# Antibody mutations at a helical surface of Glutaredoxin-1

The antibody Fv covered a largely helical surface of eukaryotic Glutaredoxin-1 and an adjoining loop, a site mixing aromatic, small and charged side chains. All structures and binding outcomes described here were computed, not measured.

Target sequence: MSAKTFVDGLLKSHKVVVFSKSYCPYCHKARAALESQNIKPGAMEWVEIDNRPDCSEIQDYLQSITGARSVPRVFINQKFFGGGDDTAAAAKNGKLAQLLKEAQAI

Starting Fv: VH: QITLKESGPTLVKPTQTLTLTCTFSGFSFSTGYTIDSWIRQPPGKALEWLASIDKYDKKFNNPSLKSRLTVTKDTSKNQVVLTMTNMDPVDTATYYCARSTPSPDGYLTLDIWGQGTLVTVSS VL: DIQMTQSPSSLSTSVGDRVTITCRASQDIDDFLAWYQQKPGKAPKLLIYAASSLQSGVASRFSGSGSGTDFTFTISSLQPEDVATYFCQQDFSYPKTFGQGTKLEIK

Numbering ran sequentially along each chain. Each design was made from, and compared with, the best one so far, termed the baseline.

## Heavy T31N/F60L

Heavy T31N/F60L was predicted to improve binding and became the baseline. In CDR-H2, Leu60 lay against target Tyr23, whereas Phe60 had met target Ser22. Heavy position 31, in CDR-H1, only grazed target Glu35 before and after. The two contributions were not separated.

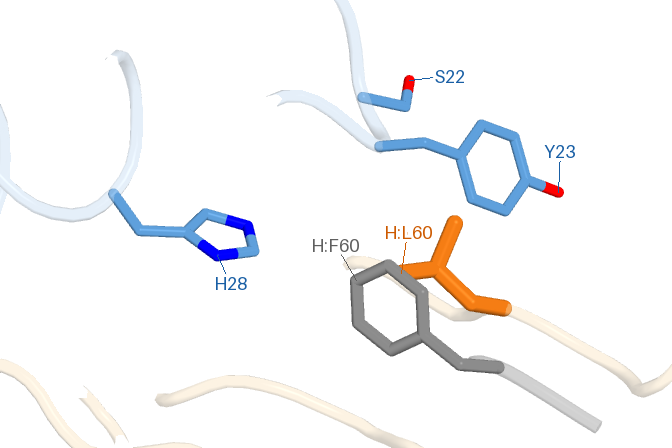
Heavy F60L, with the old side chain in gray, the new one in orange, and target Ser22, Tyr23 and His28 in blue. In every panel, a dashed line is a polar contact in that particular model; some don't hold up in repeat predictions, and the text doesn't count them.

## Heavy P102L

Predicted affinity was higher with heavy P102L, which was kept. In CDR-H3, proline had touched only target Ala32; leucine also reached His28 and Arg31, plausibly burying more surface. The Fv shifted, gaining contacts with target Tyr23 but losing the salt bridge from heavy Lys55 to target Glu35.

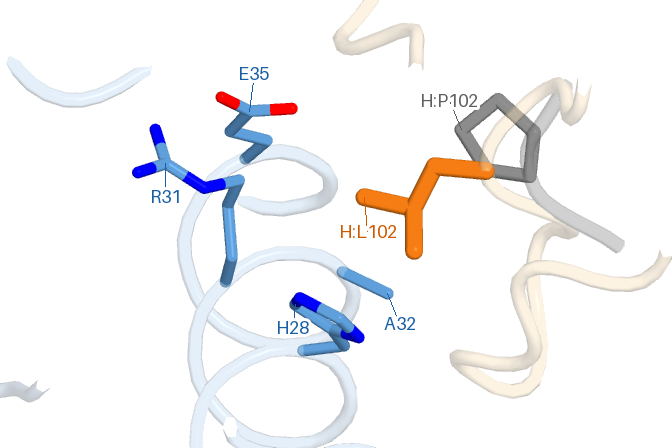
Heavy P102L near target His28, Arg31, Ala32 and Glu35, with the old binder overlaid on the new pose.

## Heavy L60F/G106F and light I29V

The calculation favored heavy L60F/G106F with light I29V, and all three were carried forward. Where heavy Gly106 had skimmed the surface, Phe106 covered target Ala32, Ala33, Ser36, Ala88 and Ala91, whose small side chains probably left room for a ring. Heavy Phe60 stayed on target Tyr23, light Val29 made no lasting contact, and a shift in pose restored the heavy Lys55 salt bridge.

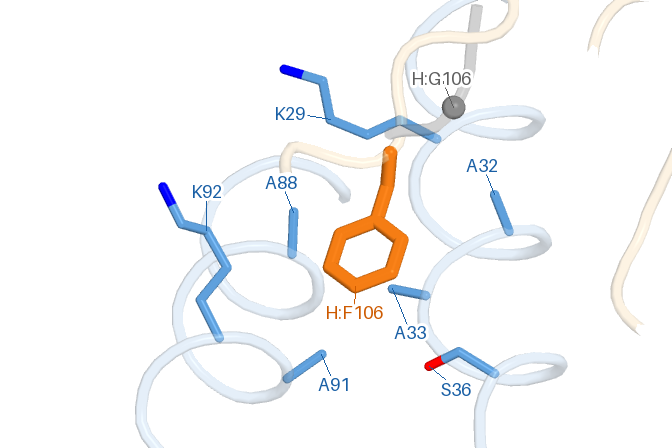
Heavy G106F among target Ala32, Ala33, Ser36, Ala88 and Ala91.

## Heavy Y33E and light F32V

Predicted binding was much weaker with heavy Y33E and light F32V. Heavy Tyr33 had rested on target His28, Arg31 and Glu35; glutamate instead put a negative charge beside Glu35. In CDR-L1, Val32 kept target Tyr26 but lost Pro25. Repulsion and reduced packing may both have contributed.

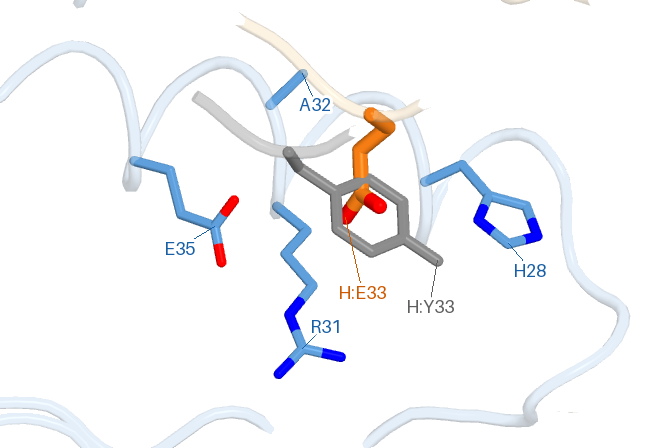
Heavy Y33E beside target His28, Arg31, Ala32 and Glu35.

## Heavy Y33V/F60Y

Heavy Y33V/F60Y was strongly disfavored by the calculation. Heavy Val33 touched target Arg31, Ala32 and Glu35, but both it and heavy Ile35 were out of contact with target His28. Heavy Tyr60 still met target Tyr23, so the missing ring at position 33 seemed the likelier cause.

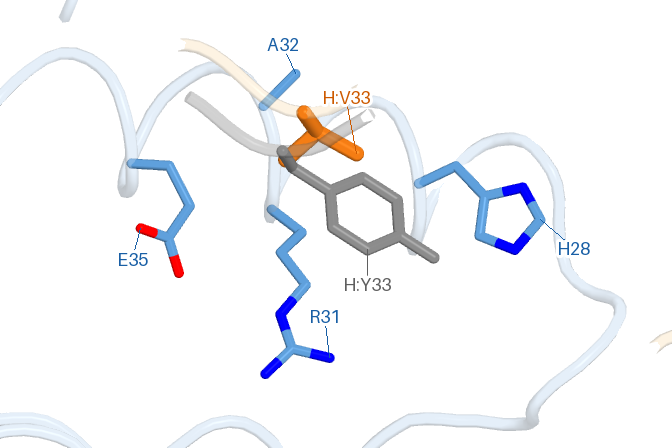
Heavy Y33V with target His28, Arg31, Ala32 and Glu35.

## Light F32Y/F92I

Light F32Y/F92I was expected to hurt binding. Light Tyr32 kept its packing on target Pro25 and Tyr26 and added a hydrogen bond to Lys29. In CDR-L3, Ile92 reached target Tyr26 as well as Pro25. These added contacts did not explain the decline.

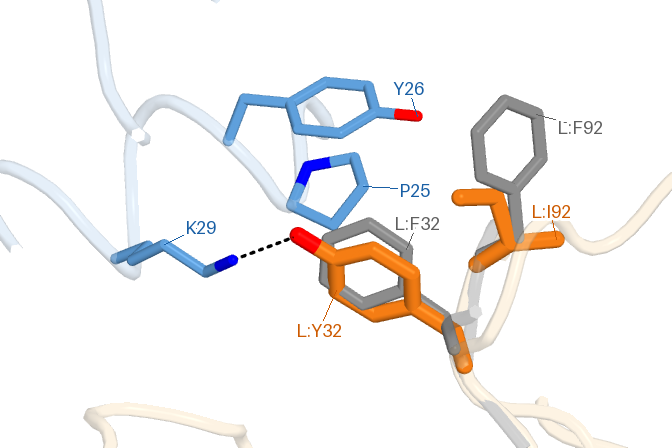
Light F32Y/F92I near target Pro25, Tyr26 and Lys29.

## Heavy F60H/F106G

Heavy F60H/F106G lowered predicted affinity. Heavy Gly106 vacated the target's alanine-rich patch and the pose moved, while heavy His60 kept target Tyr23 and hydrogen-bonded to Ser22. The lost nonpolar packing probably outweighed any polar gain.

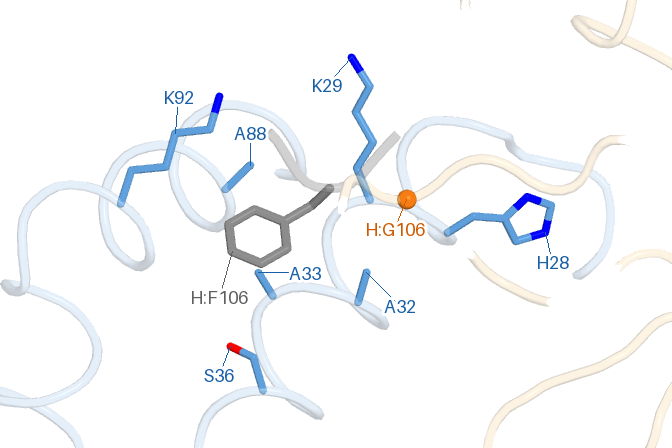
Heavy F106G with target Ala32, Ala33, Ser36 and Ala88.

## Heavy F60L

On its own, heavy F60L was predicted to impair binding. Leucine still contacted target Tyr23, but heavy Lys58 left target Ser22, and heavy Tyr33 traded target His28 for Ala32. The cost may have come from these neighboring adjustments, and may have been specific to this baseline.

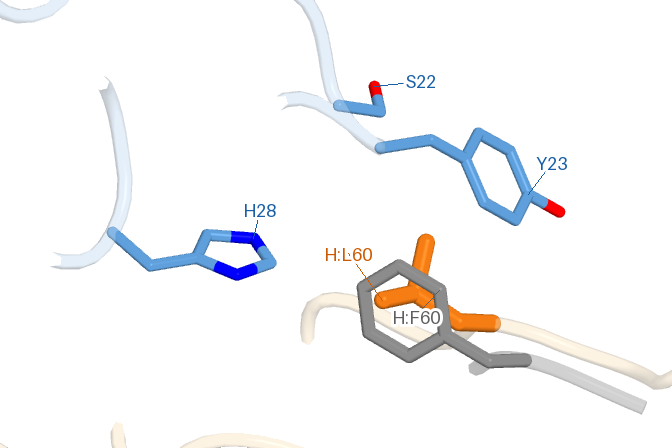
Heavy F60L beside target Ser22, Tyr23 and His28.

## Heavy F60Y

Heavy F60Y left predicted affinity about the same and was not adopted. Packing on target Tyr23 gave way to hydrogen bonds with target His28 and the Ser22 backbone, perhaps offsetting packing lost nearby. This neutral result pointed to Y33V as the damaging half of heavy Y33V/F60Y.

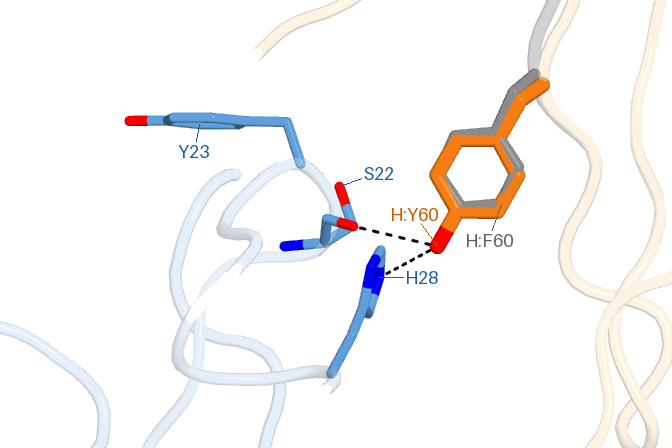
Heavy F60Y beside target Ser22, Tyr23 and His28.

## Heavy G32E/P104G/D105K

Predicted affinity was far lower for heavy G32E/P104G/D105K. Heavy Asp105 had formed a salt bridge with target Lys92, which lysine could not replace. Heavy positions 32 and 104 remained peripheral, although an acid near target Glu35 and a more flexible CDR-H3 could have added to the penalty.

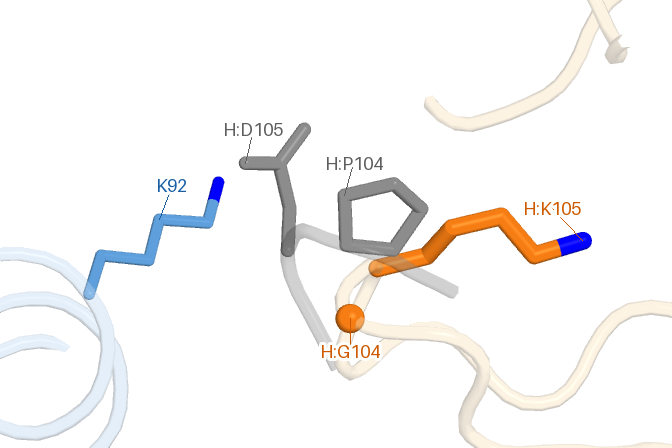
Heavy P104G/D105K near target Lys92.

## Heavy F60L/L102P

With heavy F60L/L102P, predicted binding was stronger, and the pair entered the baseline. Heavy Leu60 touched target Ser22 as well as Tyr23, while heavy Pro102 kept target Ala32. Because F60L alone had been disfavored, proline appeared responsible in this combination. With heavy Phe106 present, Leu102 had reached only target Ala32, so proline may have stiffened the loop at little cost in packing.

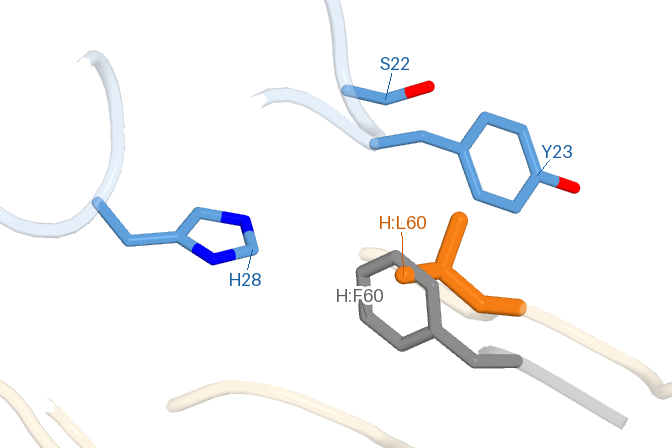
Heavy F60L with target Ser22, Tyr23 and His28.

## Heavy L60S and light Y94I

The calculation was essentially indifferent to heavy L60S with light Y94I, and the baseline stood. Heavy Ser60 lost hold of target Ser22 and Tyr23; light Ile94 retained target Tyr23 but not His28. The lost contacts apparently contributed little here.

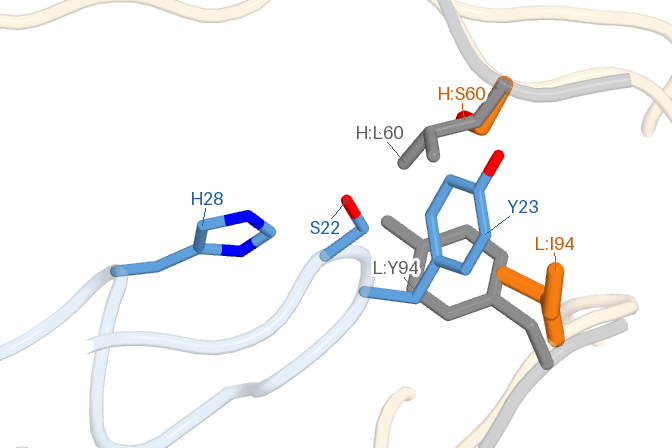
Heavy L60S and light Y94I around target Ser22, Tyr23 and His28.

## Heavy Y33H

Heavy Y33H was predicted to impair binding severely. Histidine kept the packing on target Arg31, Ala32 and Glu35 and added a backbone hydrogen bond with Glu35, although heavy Lys58 left target Ser22. The contacts scarcely explained so large a loss; the smaller, more polar ring may have filled the site less well.

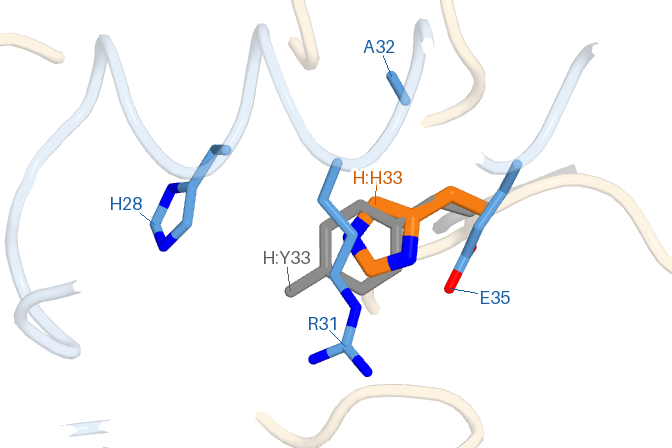
Heavy Y33H near target His28, Arg31, Ala32 and Glu35.

## Heavy Y56E/K58L

Heavy Y56E/K58L gave much weaker predicted binding. In CDR-H2, Tyr56 had lain against target Arg31 and Glu35, hydrogen-bonding to the latter. Glutamate formed a salt bridge with target Arg31 but brought like charge close to Glu35. Heavy Leu58 preserved contact with target Ser22 while removing a positive charge, so the loop may have become too acidic.

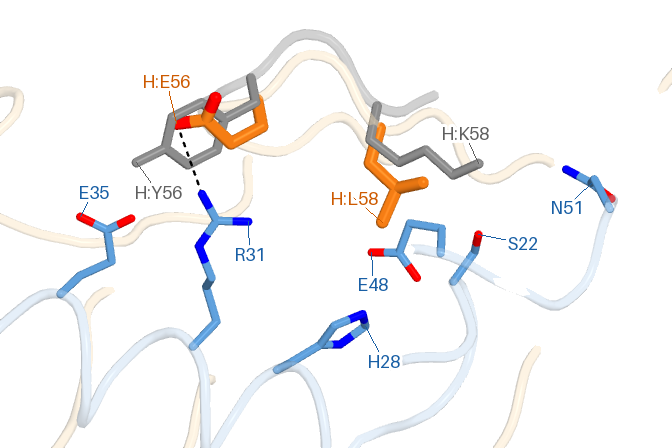
Heavy Y56E/K58L with target Ser22, Arg31, Glu35 and Glu48.

## Heavy F106T and light Y94E

Heavy F106T with light Y94E was expected to hurt considerably. Heavy Thr106 made no stable contact with the alanine-rich patch, and light Glu94 kept target Tyr23 but lost His28. Losing the phenylalanine was a likely cause, though the added charge could also have mattered.

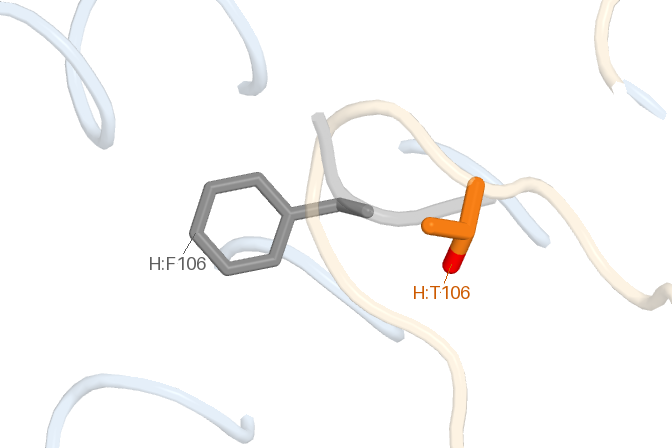
Heavy F106T, with the old binder overlaid on the new pose and no target residue near enough to draw.

## Heavy N31T/F106I

The calculation strongly disfavored heavy N31T/F106I. The complex could not be modelled reliably, so its contacts were unknown. In the baseline, heavy Asn31 had no persistent contact whereas Phe106 packed extensively, suggesting that branched isoleucine replaced the flat ring poorly.

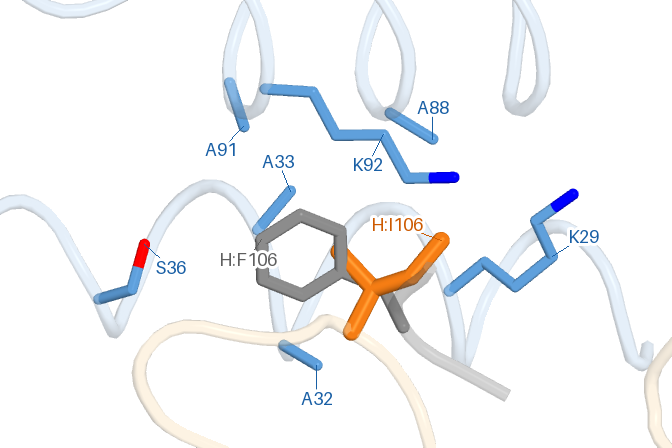
Heavy F106I with target Ala32, Ala33, Ser36, Ala88 and Ala91.

## Heavy Y56E

Predicted binding was largely unchanged by heavy Y56E, which was not kept. Tyrosine's packing and hydrogen bond gave way to a salt bridge with target Arg31 and like charge near Glu35, while heavy Lys58 gained a salt bridge to target Glu48. That possible compensation was unavailable in heavy Y56E/K58L, implicating K58L there, at least alongside Glu56.

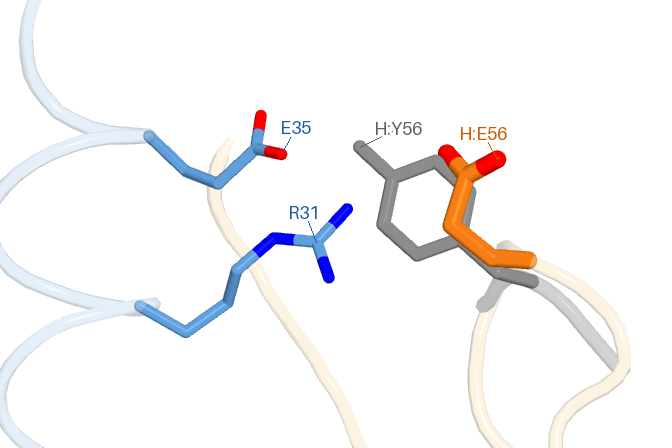
Heavy Y56E near target Arg31 and Glu35.

## Heavy T31N/F60L/G106F and light I29V

The best design overall came from the heavy F60L/L102P step. It differed from the start by heavy T31N/F60L/G106F and light I29V, had far higher predicted affinity, and formed a confidently modelled interface.

Final Fv: VH: QITLKESGPTLVKPTQTLTLTCTFSGFSFSNGYTIDSWIRQPPGKALEWLASIDKYDKKLNNPSLKSRLTVTKDTSKNQVVLTMTNMDPVDTATYYCARSTPSPDFYLTLDIWGQGTLVTVSS VL: DIQMTQSPSSLSTSVGDRVTITCRASQDVDDFLAWYQQKPGKAPKLLIYAASSLQSGVASRFSGSGSGTDFTFTISSLQPEDVATYFCQQDFSYPKTFGQGTKLEIK

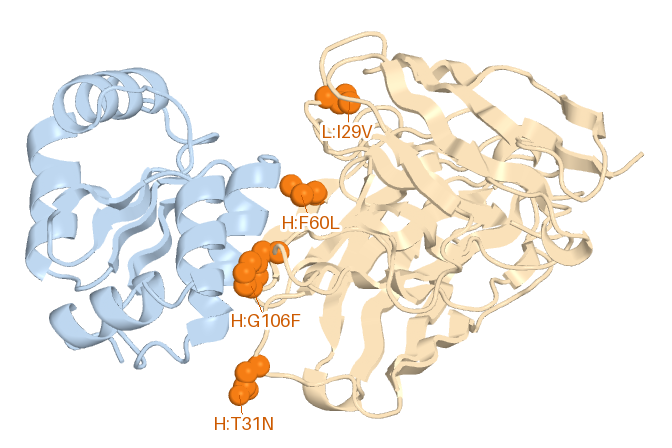
The whole final complex, with the target in pale blue, the Fv in pale orange, and side chains differing from the start as orange spheres.

The predictions favored two large aromatic side chains on the heavy chain: Phe106 on the target patch of Ala32, Ala33, Ser36, Ala88 and Ala91, and Tyr33 across target Arg31, Ala32 and Glu35. Evidence from combined mutations also supported an acid at heavy 105 facing target Lys92, phenylalanine at light 32 against target Pro25 and Tyr26, and lysine at heavy 58 when position 56 was acidic.

Preferences at heavy 60 and 102 depended on their surroundings, with leucine and proline favored together once Phe106 was present. Heavy 56 and light 94 tolerated some change. The calculations argued against smaller side chains at heavy 33 or 106, against reversing the charge at heavy 105, and against assuming that an extra hydrogen bond would make up for replacing a well-fitted ring.